Biochemist: The target is the EthD protein from Pseudomonadota: MMIARWTCEAKFGMKSETLALHKEWAEQIGSQTDIDMSKSRIVTGSVGAKEAIIQDEFEIDNLAELDAFFNKIASIKMHADWGKKMGEVIVSGSTYWEVFRVVE

The starting nanobody is: QVQLQESGGGLVQPGGSLRLSCAASGFTDGPYLTYWVRQAPEKGLEWVSTINDGGSDTYYADSVKGRFTVSRDNAKNTLYLQMNSLKPEDAAQYYCAKRYLSSFPGPRFYRGQGTQVTVSS

Predicted starting complex, target first:
Amino acid sequence: MMIARWTCEAKFGMKSETLALHKEWAEQIGSQTDIDMSKSRIVTGSVGAKEAIIQDEFEIDNLAELDAFFNKIASIKMHADWGKKMGEVIVSGSTYWEVFRVVE
Amino acid sequence: QVQLQESGGGLVQPGGSLRLSCAASGFTDGPYLTYWVRQAPEKGLEWVSTINDGGSDTYYADSVKGRFTVSRDNAKNTLYLQMNSLKPEDAAQYYCAKRYLSSFPGPRFYRGQGTQVTVSS
């Protein structure tokens, strides 16, 4: 099992709006994918991590599932529309993906 | 200027072997999904194999498990696909591909021109 994690940094004063957009994405776009959004989580910085950092993560079985996920969301118009809204509230160039293997 | 160049395709008999290479140049540091896909004349693109940037995590389509091995030599920026026990069903144009995971708002997908694998008795 693996964890896929997307990180972004909210613009100053925009954290609540950014968090609301993460929830919107899970409900409207994530629900159209094969990823189980009920096992996803959103975290933000408190101690040792920047308070403006927001991370959305979910479980995947393998890297092929992740590639299928990226192909799927690229085909969803709502994802593109969401991306435009998200771009207004996050720091430009702050986004990235990471994939972790769960150690048993 | 980003480039992916596949090589090593050809004509082989059933049961034979081929080794495909993909030379990558001009890519920034990751993270990427790096993989092989193939396209047969009567089918769409079919995913074949995936490898992470370090080469420690590999995954295969069920149709090729046990017969194909993906690997990479990062010092040479080269991806390999060793294909053993080839079947007529494996005949296709083979492409190496990369997806840059950190692009936003749109995905950055890169693919080479491909190399043809033909399997005939």
């Amino acid at each position: 099992m693996m964890i896929a994690r997307w990180t972004c940094e909210a613009k100053f004063g925009m954290k609540s709006e950014t968090l609301a957009l993460h929830k919107e994405w899970a409900e409207q776009i994530g629900s159209q994918t094969d990823i189980d959004m009920s096992k996803s989580r959103i975290v933000t910085g408190s101690v040792g991590a920047k308070e403006a950092i927001i991370q959305d993560e979910f479980e995947i079985d393998n890297l092929a599932e992740l590639d299928a996920f990226f192909n799927k969301i690229a085909s969803i118009k709502m994802h593109a529309d969401w991306g435009k809204k998200m771009g207004e509230v996050i720091v430009s160039g702050s986004t990235y993906w990471e994939v972790f293997r769960v150690v048993e | 200027q980003v480039q992916l160049q596949e090589s090593g395709g050809g004509l082989v008999q059933p049961g034979g072997s081929l080794r495909l290479s993909c030379a990558a140049s001009g890519f920034t540091d990751g993270p990427y999904l790096t993989y092989w896909v193939r396209q047969a004349p009567e089918k769409g693109l079919e995913w074949v194999s995936t490898i992470n940037d370090g080469g420690s995590d590999t995954y295969y389509a069920d149709s090729v498990k046990g017969r194909f091995t993906v690997s990479r030599d990062n010092a040479k920026n080269t991806l390999y696909l060793q294909m053993n026990s080839l079947k007529p069903e494996d005949a296709a144009q083979y492409y190496c591909a990369k997806r840059y995971l950190s692009s936003f708002p749109g995905p950055r997908f890169y693919r080479g021109q491909g190399t043809q694998v033909t399997v005939s008795s």

Structural biologist: Every structure and binding effect here is a computer prediction, not a measurement.

Biochemist: Numbering sequentially along each chain, can the binder mutations D57W/F104L be regarded as beneficial?

Structural biologist: No, they are predicted to be detrimental, so the start remains our reference. There, CDR2's Asp57 forms a salt bridge with target Arg101, and CDR3's Phe104 nestles among target Trp6, Gly83, Met86, Gly87 and Ile90. The candidate cannot be placed reliably; losing either the charge or the phenyl ring could be responsible.

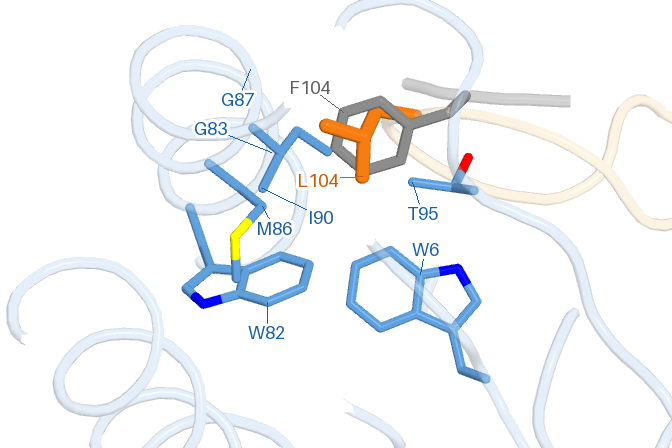
F104L near target Trp6, Met86 and Ile90, with the old side chain gray, the new one orange and target residues blue. In every panel, a dashed line is a polar contact in that particular model; the text goes by what most predictions agree on, which may be fewer bonds.

Biochemist: Is L101F/F104S/P107I deleterious to binding?

Structural biologist: Yes, severely so in the model, with no dependable pose. In the reference's CDR3, Leu101 rests on target Phe70 and Trp97, while Pro107 lacks a steady partner. Enlarging Leu101 while removing Phe104's ring may spoil the hydrophobic fit.

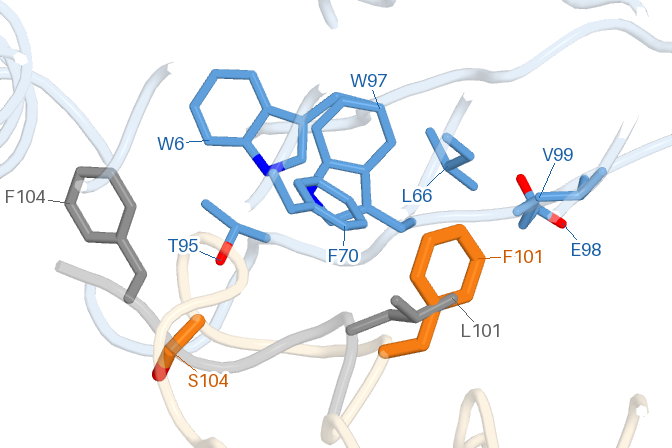
F104S and L101F near target Trp6, Phe70 and Trp97.

Biochemist: Does binding get worse or better with R99K/F104Q?

Structural biologist: Neither, by prediction. CDR3's Arg99 pairs with target Asp67, hydrogen-bonds to Asn71 and leans on Phe70; lysine keeps both polar links. Binder Gln104 trades the hydrophobic patch for a hydrogen bond to target Thr95. Additional bonds to target Trp97 and Arg101 may compensate.

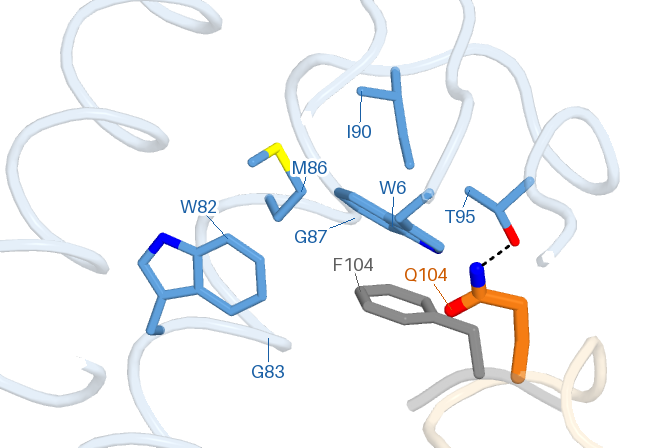
F104Q near target Trp6, Ile90 and Thr95.

Biochemist: Should I worry about L33V/Y35H/L101V?

Structural biologist: Yes, binding is predicted to worsen greatly. In the reference's CDR1, Leu33 covers target Leu63, Asp67 and Phe70, and Tyr35 also meets that aspartate. Shortening both leucines may loosen the packing around target Phe70, but the new pose is too uncertain to tell.

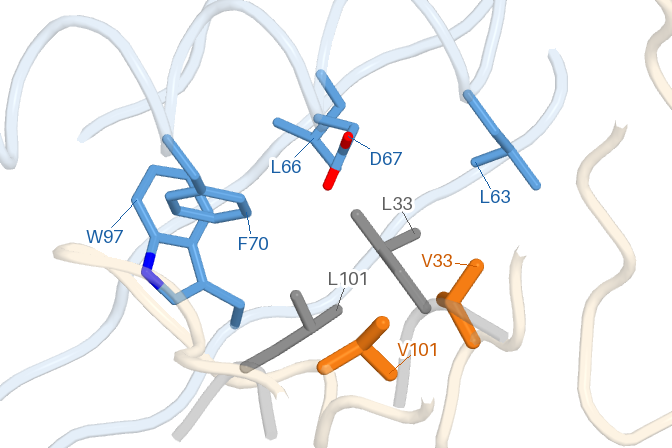
L101V and L33V laid onto the reference pose, near target Leu63, Phe70 and Trp97.

Biochemist: Would you label Y59V a gain, a loss or neutral?

Structural biologist: A predicted gain, and it becomes the reference. CDR2's Tyr59 lies against target Asn62, whereas valine meets Leu63 and Ala64, plausibly suiting that nonpolar helix surface. Binder Ser56 and Ser102 also gain hydrogen bonds, to target Arg101 and the Trp97 backbone respectively.

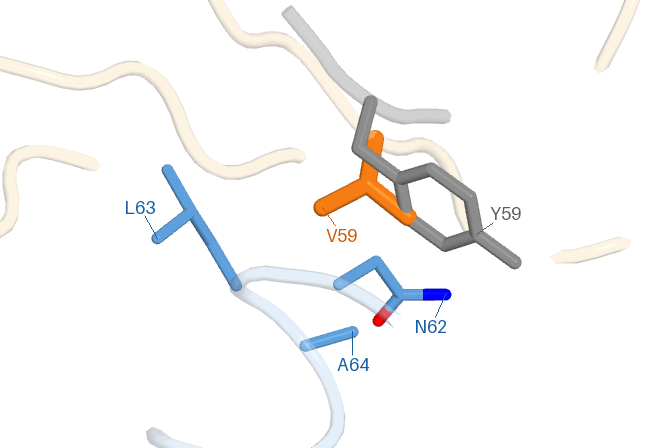
Y59V beside target Asn62, Leu63 and Ala64.

Biochemist: How would you describe the impact of I51L?

Structural biologist: Negative, in the model. Either side chain at this CDR2 position only grazes target Leu63. Binder Asn52 gains contact with that leucine, and binder Asp57 shifts its packing from target Arg101 to Met2, but the contacts offer no clear explanation.

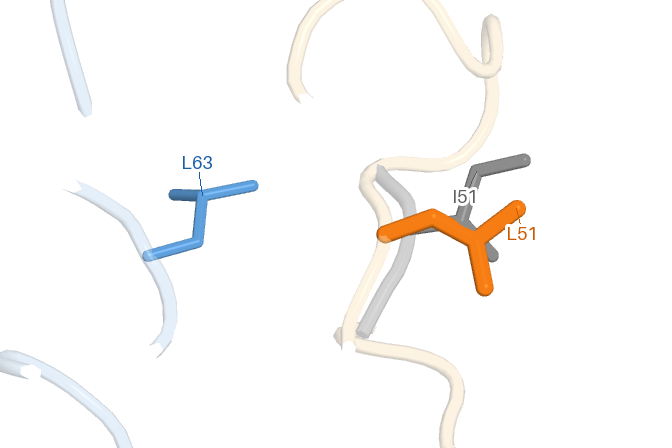
I51L beside target Leu63.

Biochemist: Can P31R/Y35H be regarded as beneficial?

Structural biologist: Yes, it is predicted to help, and both CDR1 mutations join the reference. Binder Pro31 only brushes target Trp97; arginine reaches Tyr96 and Glu98, whose negative charge may suit it. Binder His35 hydrogen-bonds to target Asp67, which tyrosine only skims in the previous reference. The backbones of binder Leu101 and target Trp97 also pair, though Ser102 of the binder loses its bond there. Neither mutation can take sole credit.

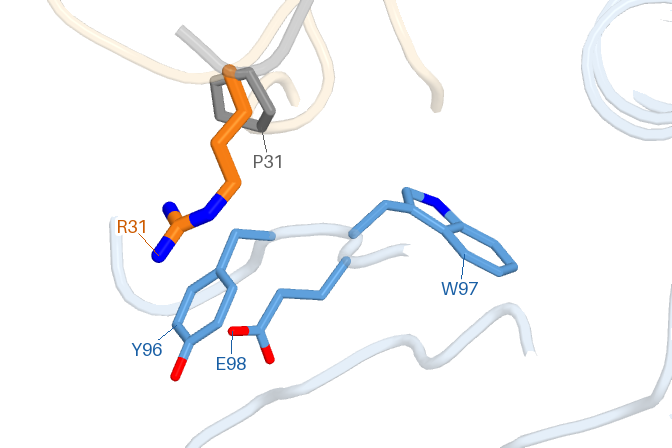
P31R beside target Tyr96, Trp97 and Glu98.

Biochemist: Is R99S/F104I deleterious?

Structural biologist: Yes, strongly, by prediction. Binder Ser99 hydrogen-bonds to target Asp67 but gives up the salt bridge and the contacts with Phe70 and Asn71. Binder Ile104 keeps target Trp6 and Met86 and adds Trp82, yet leaves Gly83, Gly87, Ile90 and Thr95. Both replacements may be too short.

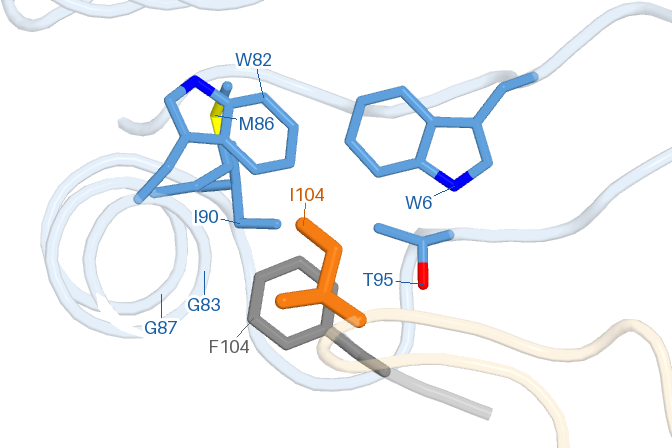
F104I near target Trp6, Trp82 and Met86.

Biochemist: Does binding get worse or better with S56Y/L101F/S103N?

Structural biologist: Much worse, the model says. In CDR2, Tyr56 lies against target Arg101 without serine's hydrogen bond. Binder Phe101 reaches target Leu66 and Val99 but loses the backbone bond to Trp97. Binder Asn103 meets target His79 and bonds to Trp97, where serine only grazes Thr95. The added bulk may displace CDR3.

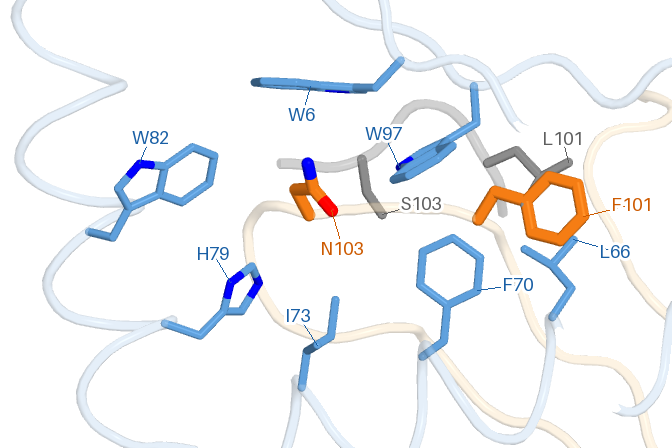
L101F and S103N near target Leu66, Phe70, His79 and Trp97.

Biochemist: Should I be concerned about P105T?

Structural biologist: Yes, binding is expected to weaken. The backbone of CDR3's Pro105 hydrogen-bonds to target His79; threonine instead touches Trp82 and Gly83. Neighbouring residues gain backbone bonds, but losing the original bond or proline's rigidity may outweigh them.

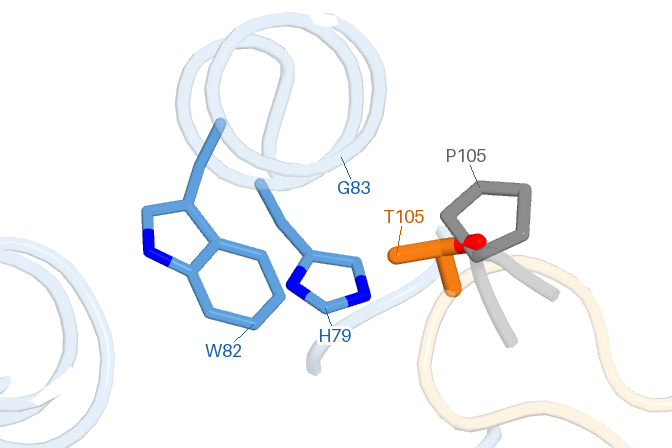
P105T beside target His79, Trp82 and Gly83.

Biochemist: Is V59P a gain, a loss or neutral?

Structural biologist: Neutral, as computed, so valine stays. Binder Pro59 keeps target Ala64 and drops Asn62, suggesting that the latter contact matters little.

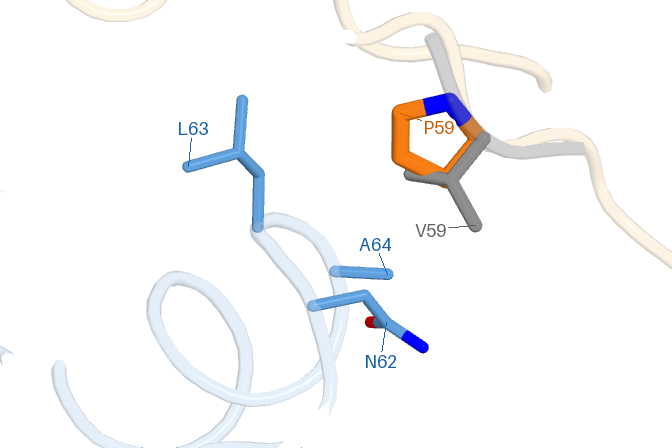
V59P beside target Asn62, Leu63 and Ala64.

Biochemist: What is the impact of P107E?

Structural biologist: Negative, by prediction. In this reference, binder Pro107 sits against target Phe70 and Trp97. Glutamate keeps only Phe70, and binder Leu101 loses its backbone bond. A charge probably suits this aromatic surface poorly.

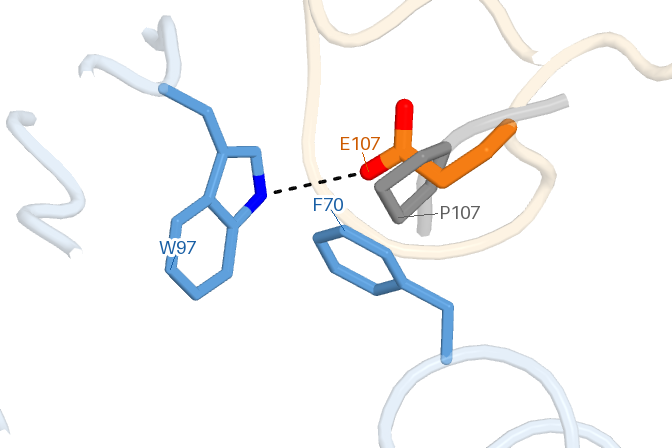
P107E beside target Phe70 and Trp97.

Biochemist: Can L101V/F104T be considered beneficial?

Structural biologist: No, it is modelled as highly detrimental. Binder Val101 still touches target Phe70 and Trp97 but lacks the backbone bond, while binder Thr104 holds none of phenylalanine's contacts steadily. These smaller residues probably leave the site underfilled.

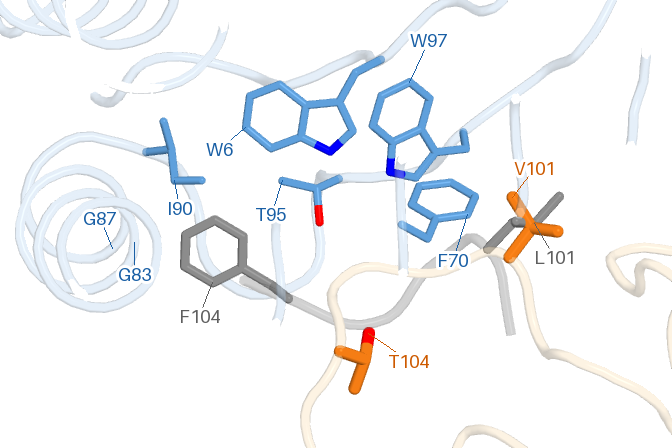
F104T and L101V near target Trp6, Phe70, Ile90 and Trp97.

Biochemist: Is H35Y/N52S/V59Y deleterious?

Structural biologist: No, it is predicted to be advantageous, and becomes the reference. Binder Tyr35 bonds to target Asp67 as histidine does. In CDR2, Ser52 gives up asparagine's faint contacts with target Leu63 and Arg101. Binder Tyr59 now lies on target Met2 and Leu63, replacing valine's Asn62 and Ala64 contacts. Since valine beats tyrosine in the starting design, the smaller Ser52 may let the ring settle differently, though no candidate isolates this.

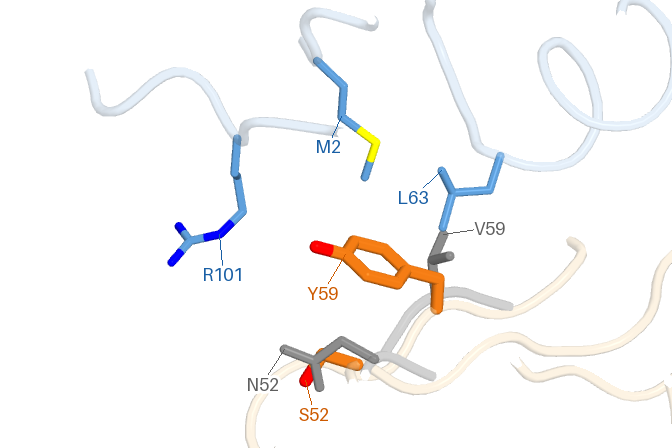
V59Y and N52S near target Met2, Leu63 and Arg101, with the old binder laid onto the new pose.

Biochemist: Is binding worse or better with Y59F/F104Y?

Structural biologist: Worse, in the prediction. Binder Phe59 keeps tyrosine's partners, but framework Trp47 loses target Leu63. Binder Tyr104 bonds to the backbones of target Gly83 and Gly87 while losing Met86. Burying its hydroxyl may cost more than those bonds return, although either mutation could be responsible.

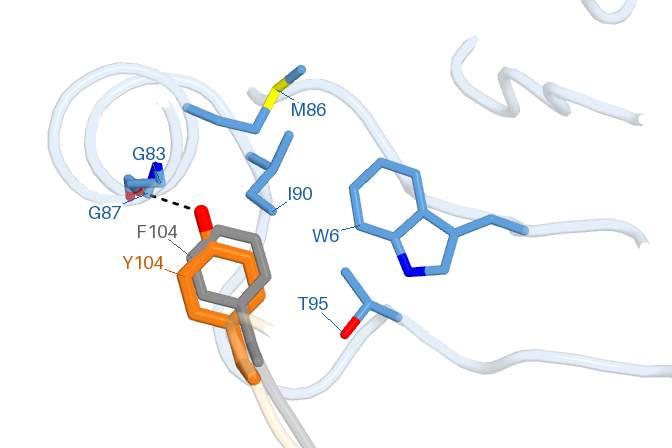
F104Y near target Gly83, Met86 and Gly87.

Biochemist: Should R99L worry me?

Structural biologist: Yes, predicted binding falls sharply, and no trustworthy pose emerges. Leucine cannot reproduce arginine's salt bridge to target Asp67 or hydrogen bond to Asn71, which suggests these polar links are central.

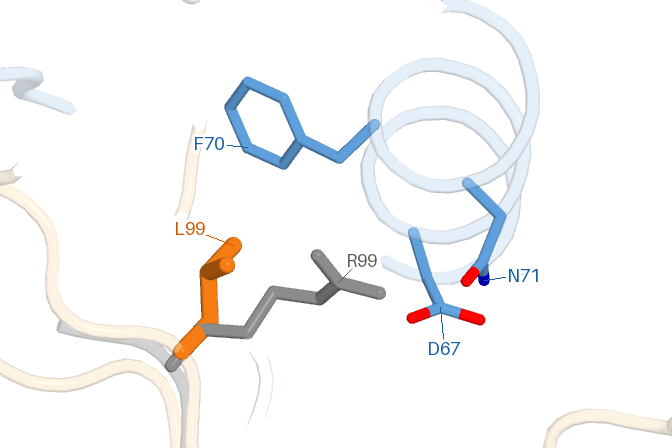
R99L near target Asp67, Phe70 and Asn71.

Biochemist: Would you call L101E a gain, a loss or neutral?

Structural biologist: A large predicted loss, with the binder's placement left uncertain. Replacing leucine against target Phe70 and Trp97 would probably bury a carboxylate without a counter-charge.

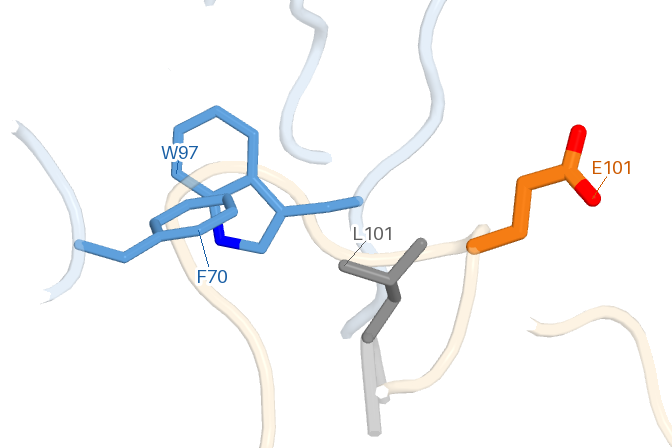
L101E laid onto the reference pose, beside target Phe70 and Trp97.

Biochemist: How would you describe the effect of T58S?

Structural biologist: Negligible, as modelled, so the reference stands. Neither residue at this CDR2 position makes lasting contact with the target.

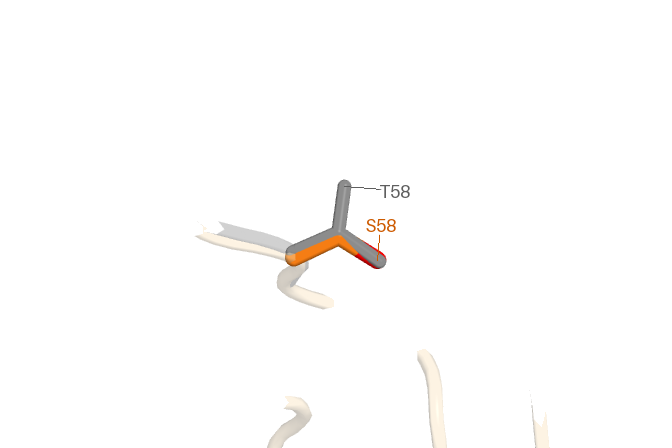
T58S, with no target residue close enough to be drawn.

Biochemist: Which candidate is best overall?

Structural biologist: The one from H35Y/N52S/V59Y, predicted to bind far better than the start. With both tyrosines restored, its net mutations are P31R/N52S: QVQLQESGGGLVQPGGSLRLSCAASGFTDGRYLTYWVRQAPEKGLEWVSTISDGGSDTYYADSVKGRFTVSRDNAKNTLYLQMNSLKPEDAAQYYCAKRYLSSFPGPRFYRGQGTQVTVSS

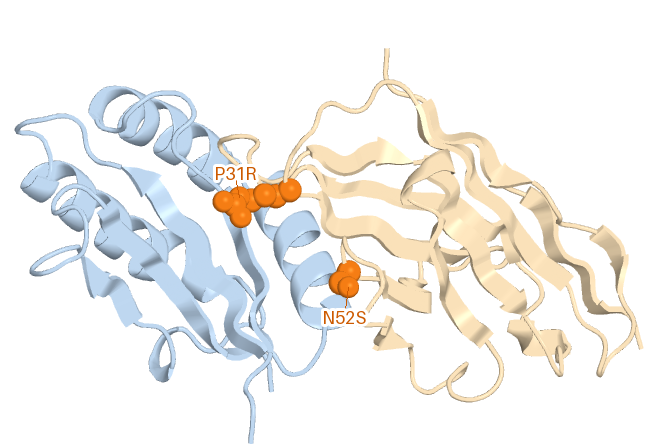
The final complex, with the target pale blue, the binder pale orange and the P31R and N52S side chains as orange spheres.

Biochemist: What does this target want from a binder?

Structural biologist: In CDR3, the predictions favor a long positive side chain at 99 for target Asp67, and Leu101 and Pro107 against target Phe70 and Trp97, preserving the backbone bond to that tryptophan. They favor binder Phe104 in the patch around target Trp6 and Met86, although glutamine is tolerated alongside R99K, and binder Pro105 beside target His79.

Around that core, they favor binder Arg31 paired with target Glu98, binder Asp57 with target Arg101, and a hydrogen-bonding ring at binder position 35 for target Asp67. The binder's Trp47, Thr50 and Tyr59 cover target Leu63, with the best choice at 59 apparently depending on its neighbours. The predictions argue against removing the charge at binder position 99, putting acids at 101 or 107, or shrinking 101 and 104 together.